# A nanobody against a bacterial coil-containing protein

The binder covers a surface of this bacterial coil-containing protein made of two short strands and their neighbouring loops. The strands offer aromatic and other bulky side chains. One loop is rich in serine and glycine, and another is acidic.

Target: MITDFELEEIEARCANASPGPWKAYIEGRDHESGSDFIMTGSDEDIEMLGATVADYDFIANAKQDIPRLVAEIRRLRNELIK

Starting nanobody: QVQLVESGGGSVQAGGSLRLSCAASGVDSDTRKLGWFRQAPGKQREFVAAIRLRSGNTYYADSVKGRFTITRDNAKNTMYLQMDSLKPEDTAVYYCNALQRIGGTEAEEYWGQGTQVTVSS

Predicted structure:
């Protein structure tokens, strides 16, 4: 079972990474400017050498998905105490 | 608010060289890439080269690798495309392009009016 300490570590990694939201921009799908990248809420984009389209989509969406999953785990655990 | 003006097009013999310029005004931290595209008559516009402004990383279409070089003069907000070993199939209208963040993670592409390059055999 994931501990409260493990959840806190997961949240800290999300909070310390570049600010959200994140969105993958795939060459030929989202734009035509010659490379794939993740646009963040900061001035810095992320480029990943060797990554597939699926890798880009997974990583970009994880910035939004992980905090939602942690919040849901905590909500469900709170219901079990009642 | 990014505005792009191309120059440097013209006619050249096969094997020759040309240097295109793109004067870019209104460039800021939301301008993520500048690049070149081209469109030959009756064909779709195709990617040629791009440079990411923050990192300086460059990207090229396979058809131009080793022949074309994209560079940027930070002081003049000008991007260049050095075209060497030109072939008749490089004949096209060349467009300067910018990828601009417009809010959050949304982006739009902005285009110049184009400059004609003609390569004679």
């Amino acid at each position: 079972m994931i501990t409260d300490f493990e959840l806190e570590e997961i949240e800290a990694r999300c909070a310390n990474a570049s600010p959200g939201p994140w969105k993958a921009y795939i060459e030929g799908r989202d734009h035509e400017s010659g490379s794939d990248f993740i646009m963040t809420g900061s001035d810095e984009d992320i480029e990943m050498l060797g990554a597939t389209v699926a890798d880009y989509d997974f990583i970009a969406n994880a910035k939004q998905d992980i905090p939602r999953l942690v919040a849901e785990i905590r909500r469900l655990r709170n219901e079990l105490i009642k | 608010q990014v505005q792009l003006v191309e120059s440097g097009g013209g006619s050249v013999q096969a094997g020759g060289s040309l240097r295109l310029s793109c004067a870019a005004s209104g460039v800021d931290s939301d301008t993520r890439k500048l690049g070149w595209f081209r469109q030959a008559p009756g064909k779709q516009r195709e990617f040629v080269a791009a440079i990411r402004l923050r990192s300086g990383n460059t990207y090229y279409a396979d058809s131009v690798k080793g022949r074309f070089t994209i560079t940027r003069d930070n002081a003049k907000n000008t991007m260049y495309l050095q075209m060497d070993s030109l072939k008749p199939e490089d004949t096209a209208v060349y467009y300067c392009n910018a990828l601009q963040r417009i809010g959050g993670t949304e982006a739009e592409e902005y285009w110049g009016q184009g400059t004609q390059v003609t390569v004679s055999s």

All structures and binding outcomes here are computed, and none has been tested by experiment. Numbering runs sequentially along each chain, without an antibody scheme. Each candidate is made from, and compared with, the best so far, called the working design.

## The strand face and its edges

The first candidate swaps Y to R at position 59 in CDR2 and A to W at position 107 in CDR3, and predicted affinity decreases. Y59 originally rests against target G34 and S35 and hydrogen-bonds to E47, while A107 lies against target Y25. The variant has no reliable modelled placement, and either swap could be responsible.

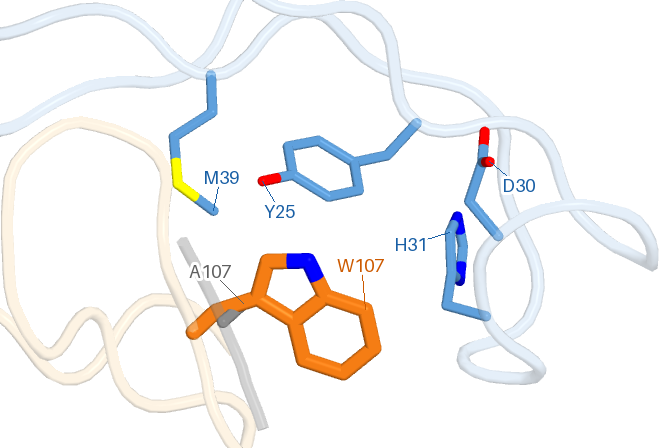
A to W at position 107 near target Y25, H31 and M39, with the old side chain gray, the new one orange and the target blue. Here and below, any dashes link polar atoms that lie close in one sampled model; the discussion ignores those that don't recur across predictions.

With L to F at position 99 in CDR3, the modelled interaction gets stronger. Leucine reaches only target F37, whereas the ring also meets Y25, H31 and M39, plausibly filling this largely aromatic patch better. F99 enters the working design.

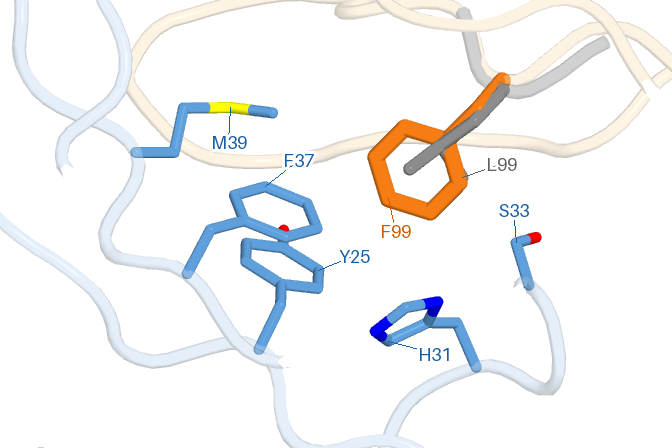
L to F at position 99, with target Y25, H31, F37 and M39.

Swapping N to K at position 57 in CDR2 leaves predicted affinity about the same. A hydrogen bond to target E47 becomes a salt bridge, whose benefit may be offset by the cost of shedding water. N57 stays.

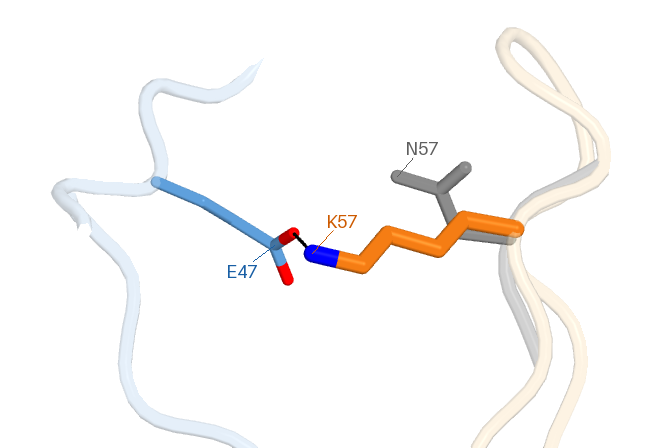
N to K at position 57, beside target E47.

The next candidate combines K to E at position 33, A to V at position 50, I to V at position 102 and T to V at position 105. It is predicted to bind more tightly. In CDR1, E33 hydrogen-bonds to target S33 and S35, replacing lysine's bonds to H31 and the S33 backbone. V50 sits against target S33, which alanine only grazes.

In CDR3, position 102 has no lasting contact either way. V105 loses target W22 but keeps P21, K23, M39, T40 and the backbone bond to Y25. Binder S55 and R101 also gain polar links to target E47 and D43, respectively. This comparison cannot divide the credit, and all four swaps carry forward.

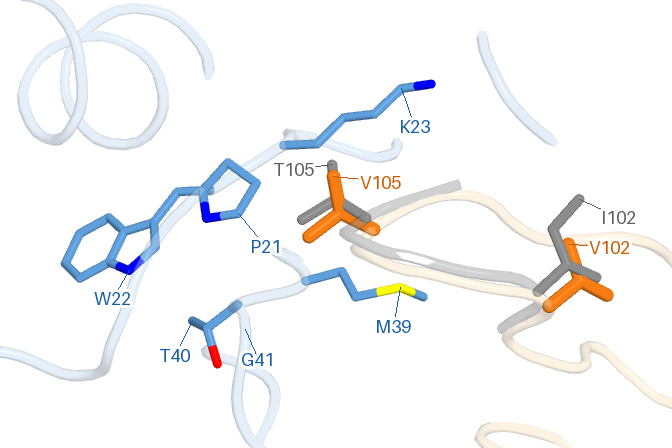
T to V at position 105 and I to V at position 102, with target P21, K23, M39 and T40.

## Around the serine and glycine loop

The predicted effect of Y to K at position 59 is negative. Lysine hydrogen-bonds to the backbone of target G34, but gives up the ring's contact with G34 and S35 and its bond to E47. Binder F47 and V50 also lose target S33. A broad ring seems to suit this loop better than a flexible charged chain, so Y59 stays.

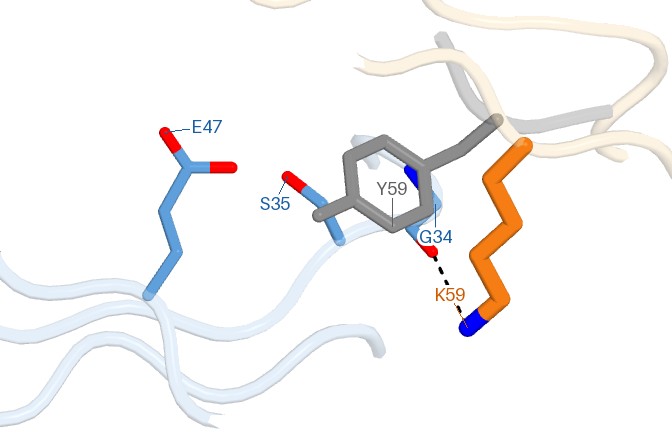
Y to K at position 59, with target G34, S35 and E47.

L to V at position 53 in CDR2 makes no appreciable difference to the prediction. Neither side chain engages the target steadily, and leucine remains.

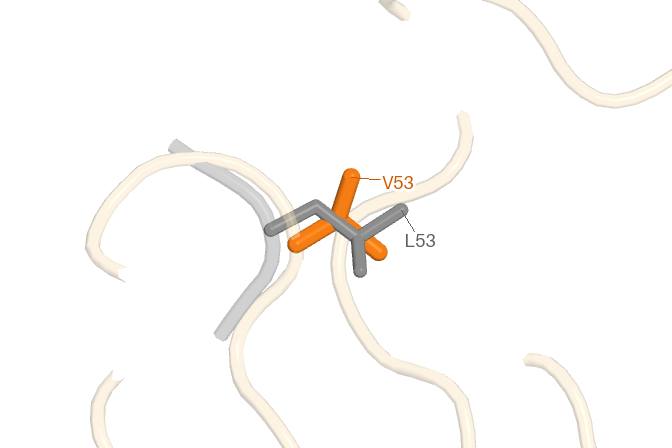
L to V at position 53, with no target residue near enough to draw.

Another candidate changes CDR2 by R to H at position 52, R to F at position 54, S to R at position 55 and Y to L at position 59. Predicted affinity decreases sharply. Salt bridges from R52 to target D45 and E47 become hydrogen bonds, and F54 touches E44 without arginine's charge pairing. Positions 55 and 59 both lose their bonds to E47, and L59 also loses G34. Poorer charge matching is a likely contributor, though no swap is isolated, and none is kept.

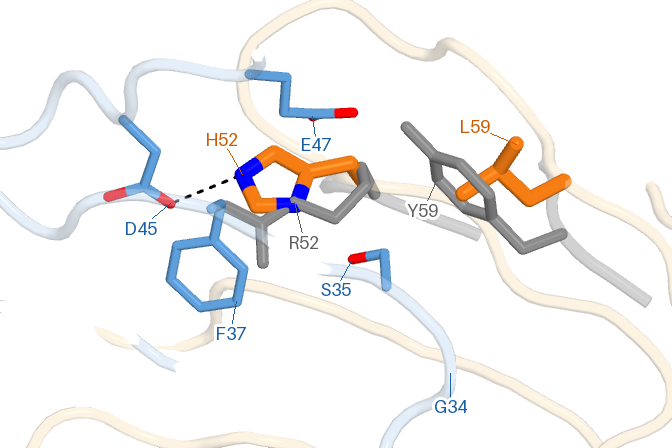
R to H at position 52 and Y to L at position 59, with target G34, S35, F37, D45 and E47.

E to S at position 109 in CDR3 gives a candidate expected to be a stronger binder. In the working design this glutamate lies close to target E32, another negative charge. Serine makes no steady contact, so relief of repulsion is the likely benefit. Binder A107 also regains a backbone bond to target Y25, and S29 meets target D43. S109 carries forward.

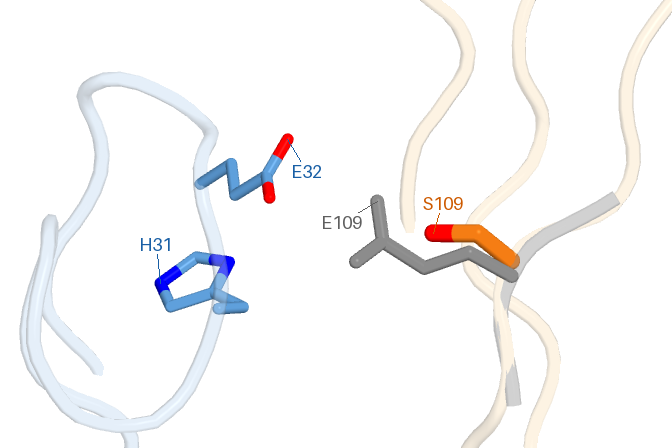
E to S at position 109, near target H31 and E32.

When V to A at position 50 restores the original residue, the modelled interaction gets weaker. Valine's contact with target S33 gives way to a glancing touch on G34, and binder R32 loses its bond to the target S42 backbone. This isolates one of the earlier four swaps and suggests that valine's bulk helps seat the loop. V50 stays.

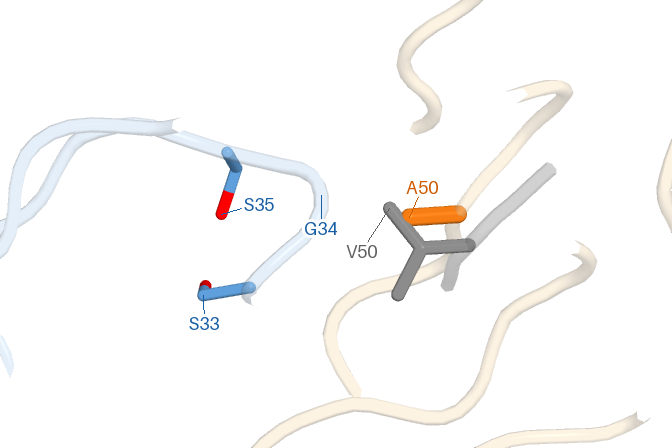
V to A at position 50, with target S33, G34 and S35.

## The acidic loop and the neighbouring aromatic patch

With R to Y at position 52, the nanobody is predicted to bind far more weakly. Arginine lies against target F37 while forming salt bridges to D45 and E47. The variant cannot be placed with confidence, but a neutral ring could not supply that charge pairing. R52 stays.

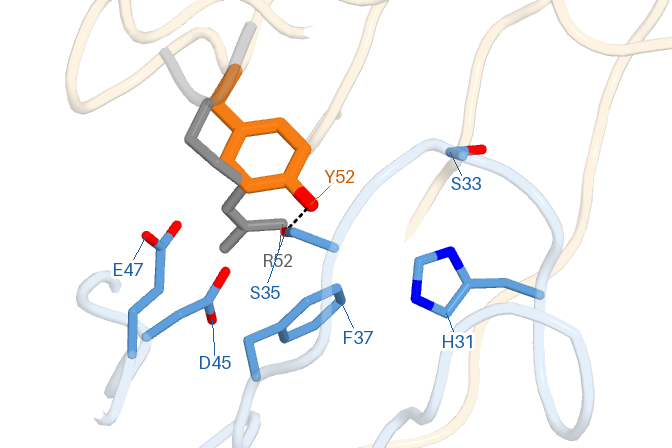
R to Y at position 52, with target F37, D45 and E47.

Pairing R to Y at position 32 with E to D at position 33 has a strongly negative predicted effect. R32 normally forms a salt bridge with target D45 and bonds to the S42 backbone, while E33 reaches target S33 and S35. Lost charge or shorter reach could each matter, but no dependable complex emerges to show which. Both swaps are dropped.

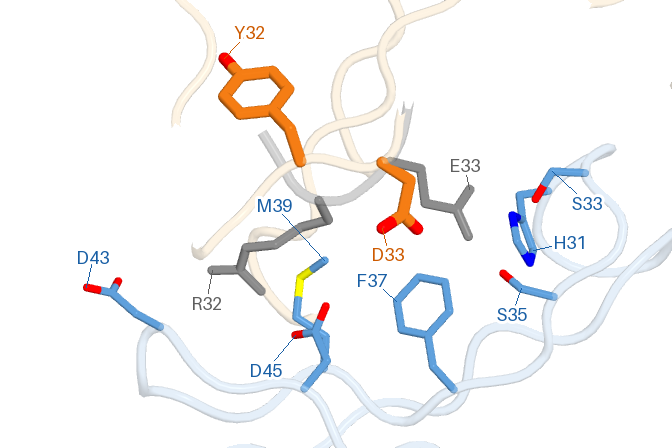
R to Y at position 32 and E to D at position 33, laid onto the earlier design's pose with target S33, S35, D43 and D45.

Going back by F to L at position 99 leaves the modelled interaction essentially unchanged. Leucine keeps target F37 and loses Y25 and H31. The contacts do not explain why the ring helps earlier but not here; its value may depend on the intervening swaps. F99 remains.

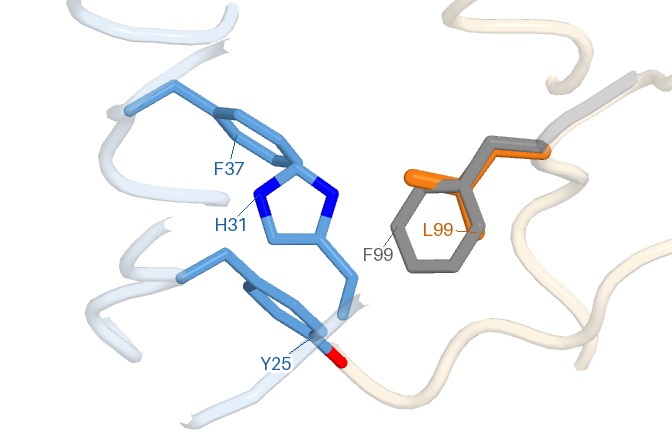
F to L at position 99, with target Y25, H31 and F37.

For N to L at position 57 together with Q to V at position 100, predicted affinity increases. L57 rests against target E47 instead of hydrogen-bonding to it, and binder Y59 loses its E47 bond too. Position 100 has no persistent contact before or after. Leucine may cover the glutamate's carbon stem, or valine may steady CDR3, but the effects are not separated. Both join the working design.

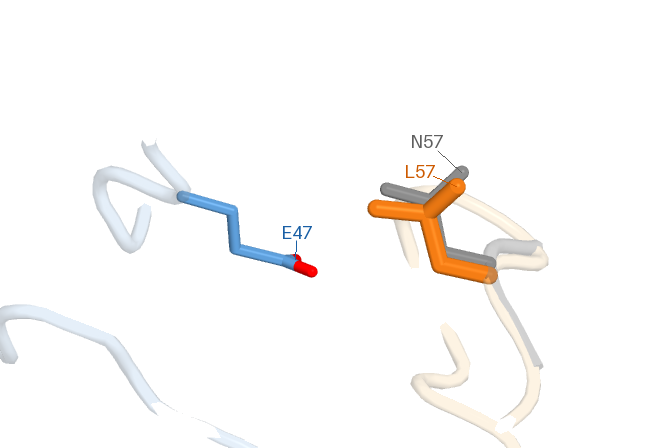
N to L at position 57, beside target E47.

R to V at position 32 makes the modelled interaction much weaker. Valine touches target F37 and abandons S42, D43 and D45. Binder R101 picks up the links to S42 and D45, apparently without compensating. CDR1 seems to need its own long, positive side chain here, and R32 stays.

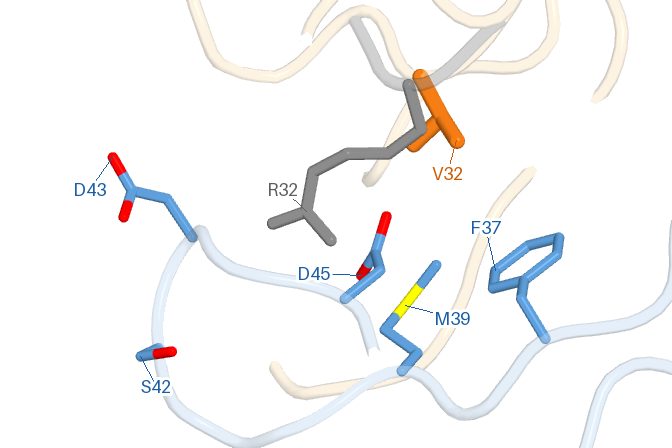
R to V at position 32, with target F37, S42, D43 and D45.

A candidate with S to I at position 55 is expected to be a far weaker binder. Serine's hydrogen bond to target E47 becomes a nonpolar contact, and binder L57 loses its hold on that residue. The branched side chain may crowd the carboxylate while depriving it of a partner. Serine is retained.

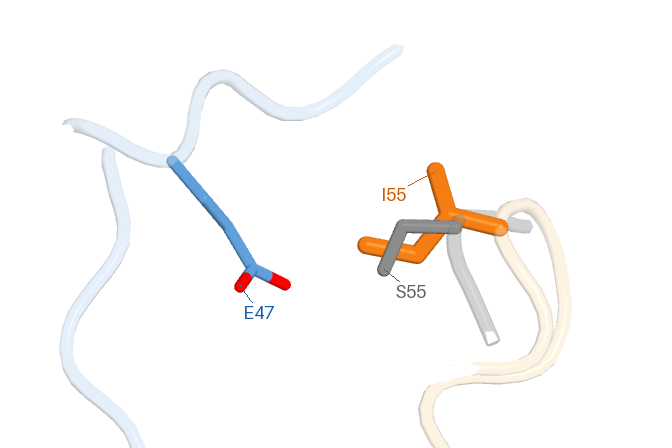
S to I at position 55, beside target E47.

Predicted affinity decreases steeply with R to K at position 52 plus S to D at position 55. Lysine keeps the salt bridge to target E47 and bonds to S35, but loses D45 and F37. D55 loses serine's bond to E47 and brings negative charge toward an acidic surface. Arginine's broad, flat tip may matter as well as its charge, though either swap could explain the drop. Neither is kept.

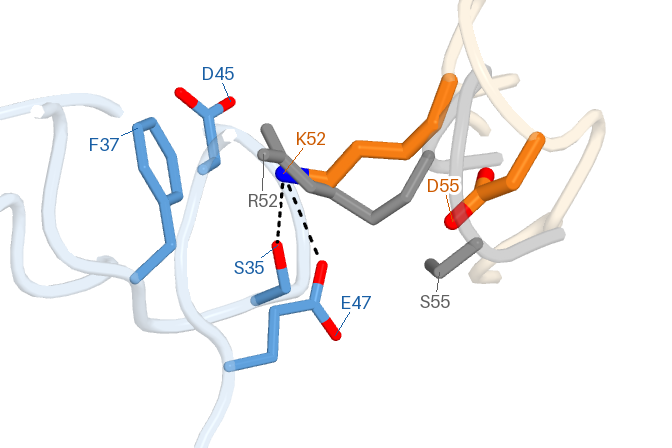
R to K at position 52 and S to D at position 55, with target S35, F37, D45 and E47.

Combining R to M at position 52 with R to E at position 101 also has a large negative predicted effect. The swaps remove R52's charge partnership with target D45 and E47 and reverse the charge of R101, which pairs with target D43 and touches M39. The variant's placement is uncertain, so an electrostatic cause is only an inference. Both arginines stay.

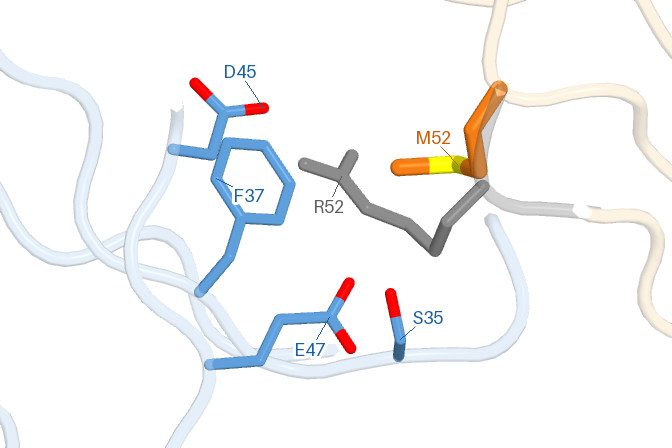
R to M at position 52, with target F37, D45 and E47.

A candidate carrying S to Q at position 29, D to Y at position 30, F to G at position 99 and A to T at position 107 is predicted to bind much more weakly. Q29 only brushes target D43, to which serine hydrogen-bonds, although Y30 removes a like charge near it. G99 leaves the aromatic patch, and T107 touches target Y25 without the backbone bond. Binder R32 also loses several contacts with the acidic loop. The blame cannot be assigned to one swap, and all are set aside.

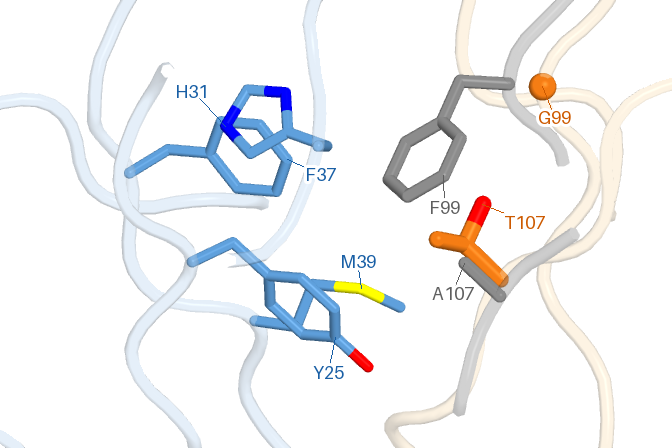
A to T at position 107 and F to G at position 99, with target Y25, H31, F37 and M39.

## The interface as a whole

The best design is the one that gains L57 and V100, on top of E33, V50, F99, V102, V105 and S109. It is predicted to bind far more tightly than the starting nanobody, with a confidently modelled interface.

Final nanobody: QVQLVESGGGSVQAGGSLRLSCAASGVDSDTRELGWFRQAPGKQREFVAVIRLRSGLTYYADSVKGRFTITRDNAKNTMYLQMDSLKPEDTAVYYCNAFVRVGGVEAESYWGQGTQVTVSS

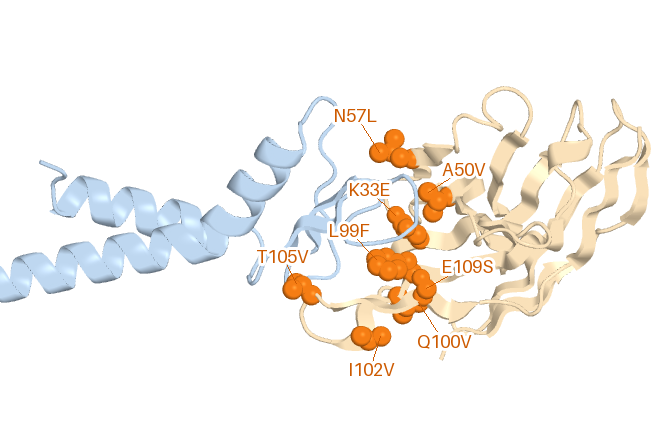
The final complex, with the target pale blue, the binder pale orange and side chains that differ from the start as orange spheres.

At the acidic patch, the predictions favor arginine at binder positions 32 and 52 and a small hydrogen-bonding serine at 55. Binder R54 and R101 add salt bridges, and L57 borders target E47, though their separate worth is unestablished. Against the serine and glycine loop, the predictions favor valine over alanine at 50 and tyrosine over lysine at 59, with E33 supplying hydrogen bonds.

On the strand face, binder position 99 suits a sizeable hydrophobic side chain, phenylalanine or, in the later setting, leucine. Binder V105 and A107 hold target Y25 through backbone bonds, and E106 pairs with target K23. The predictions argue against a negative charge at binder position 109 beside target E32, a bulky nonpolar residue at 55, and giving up the arginines at 32 and 52.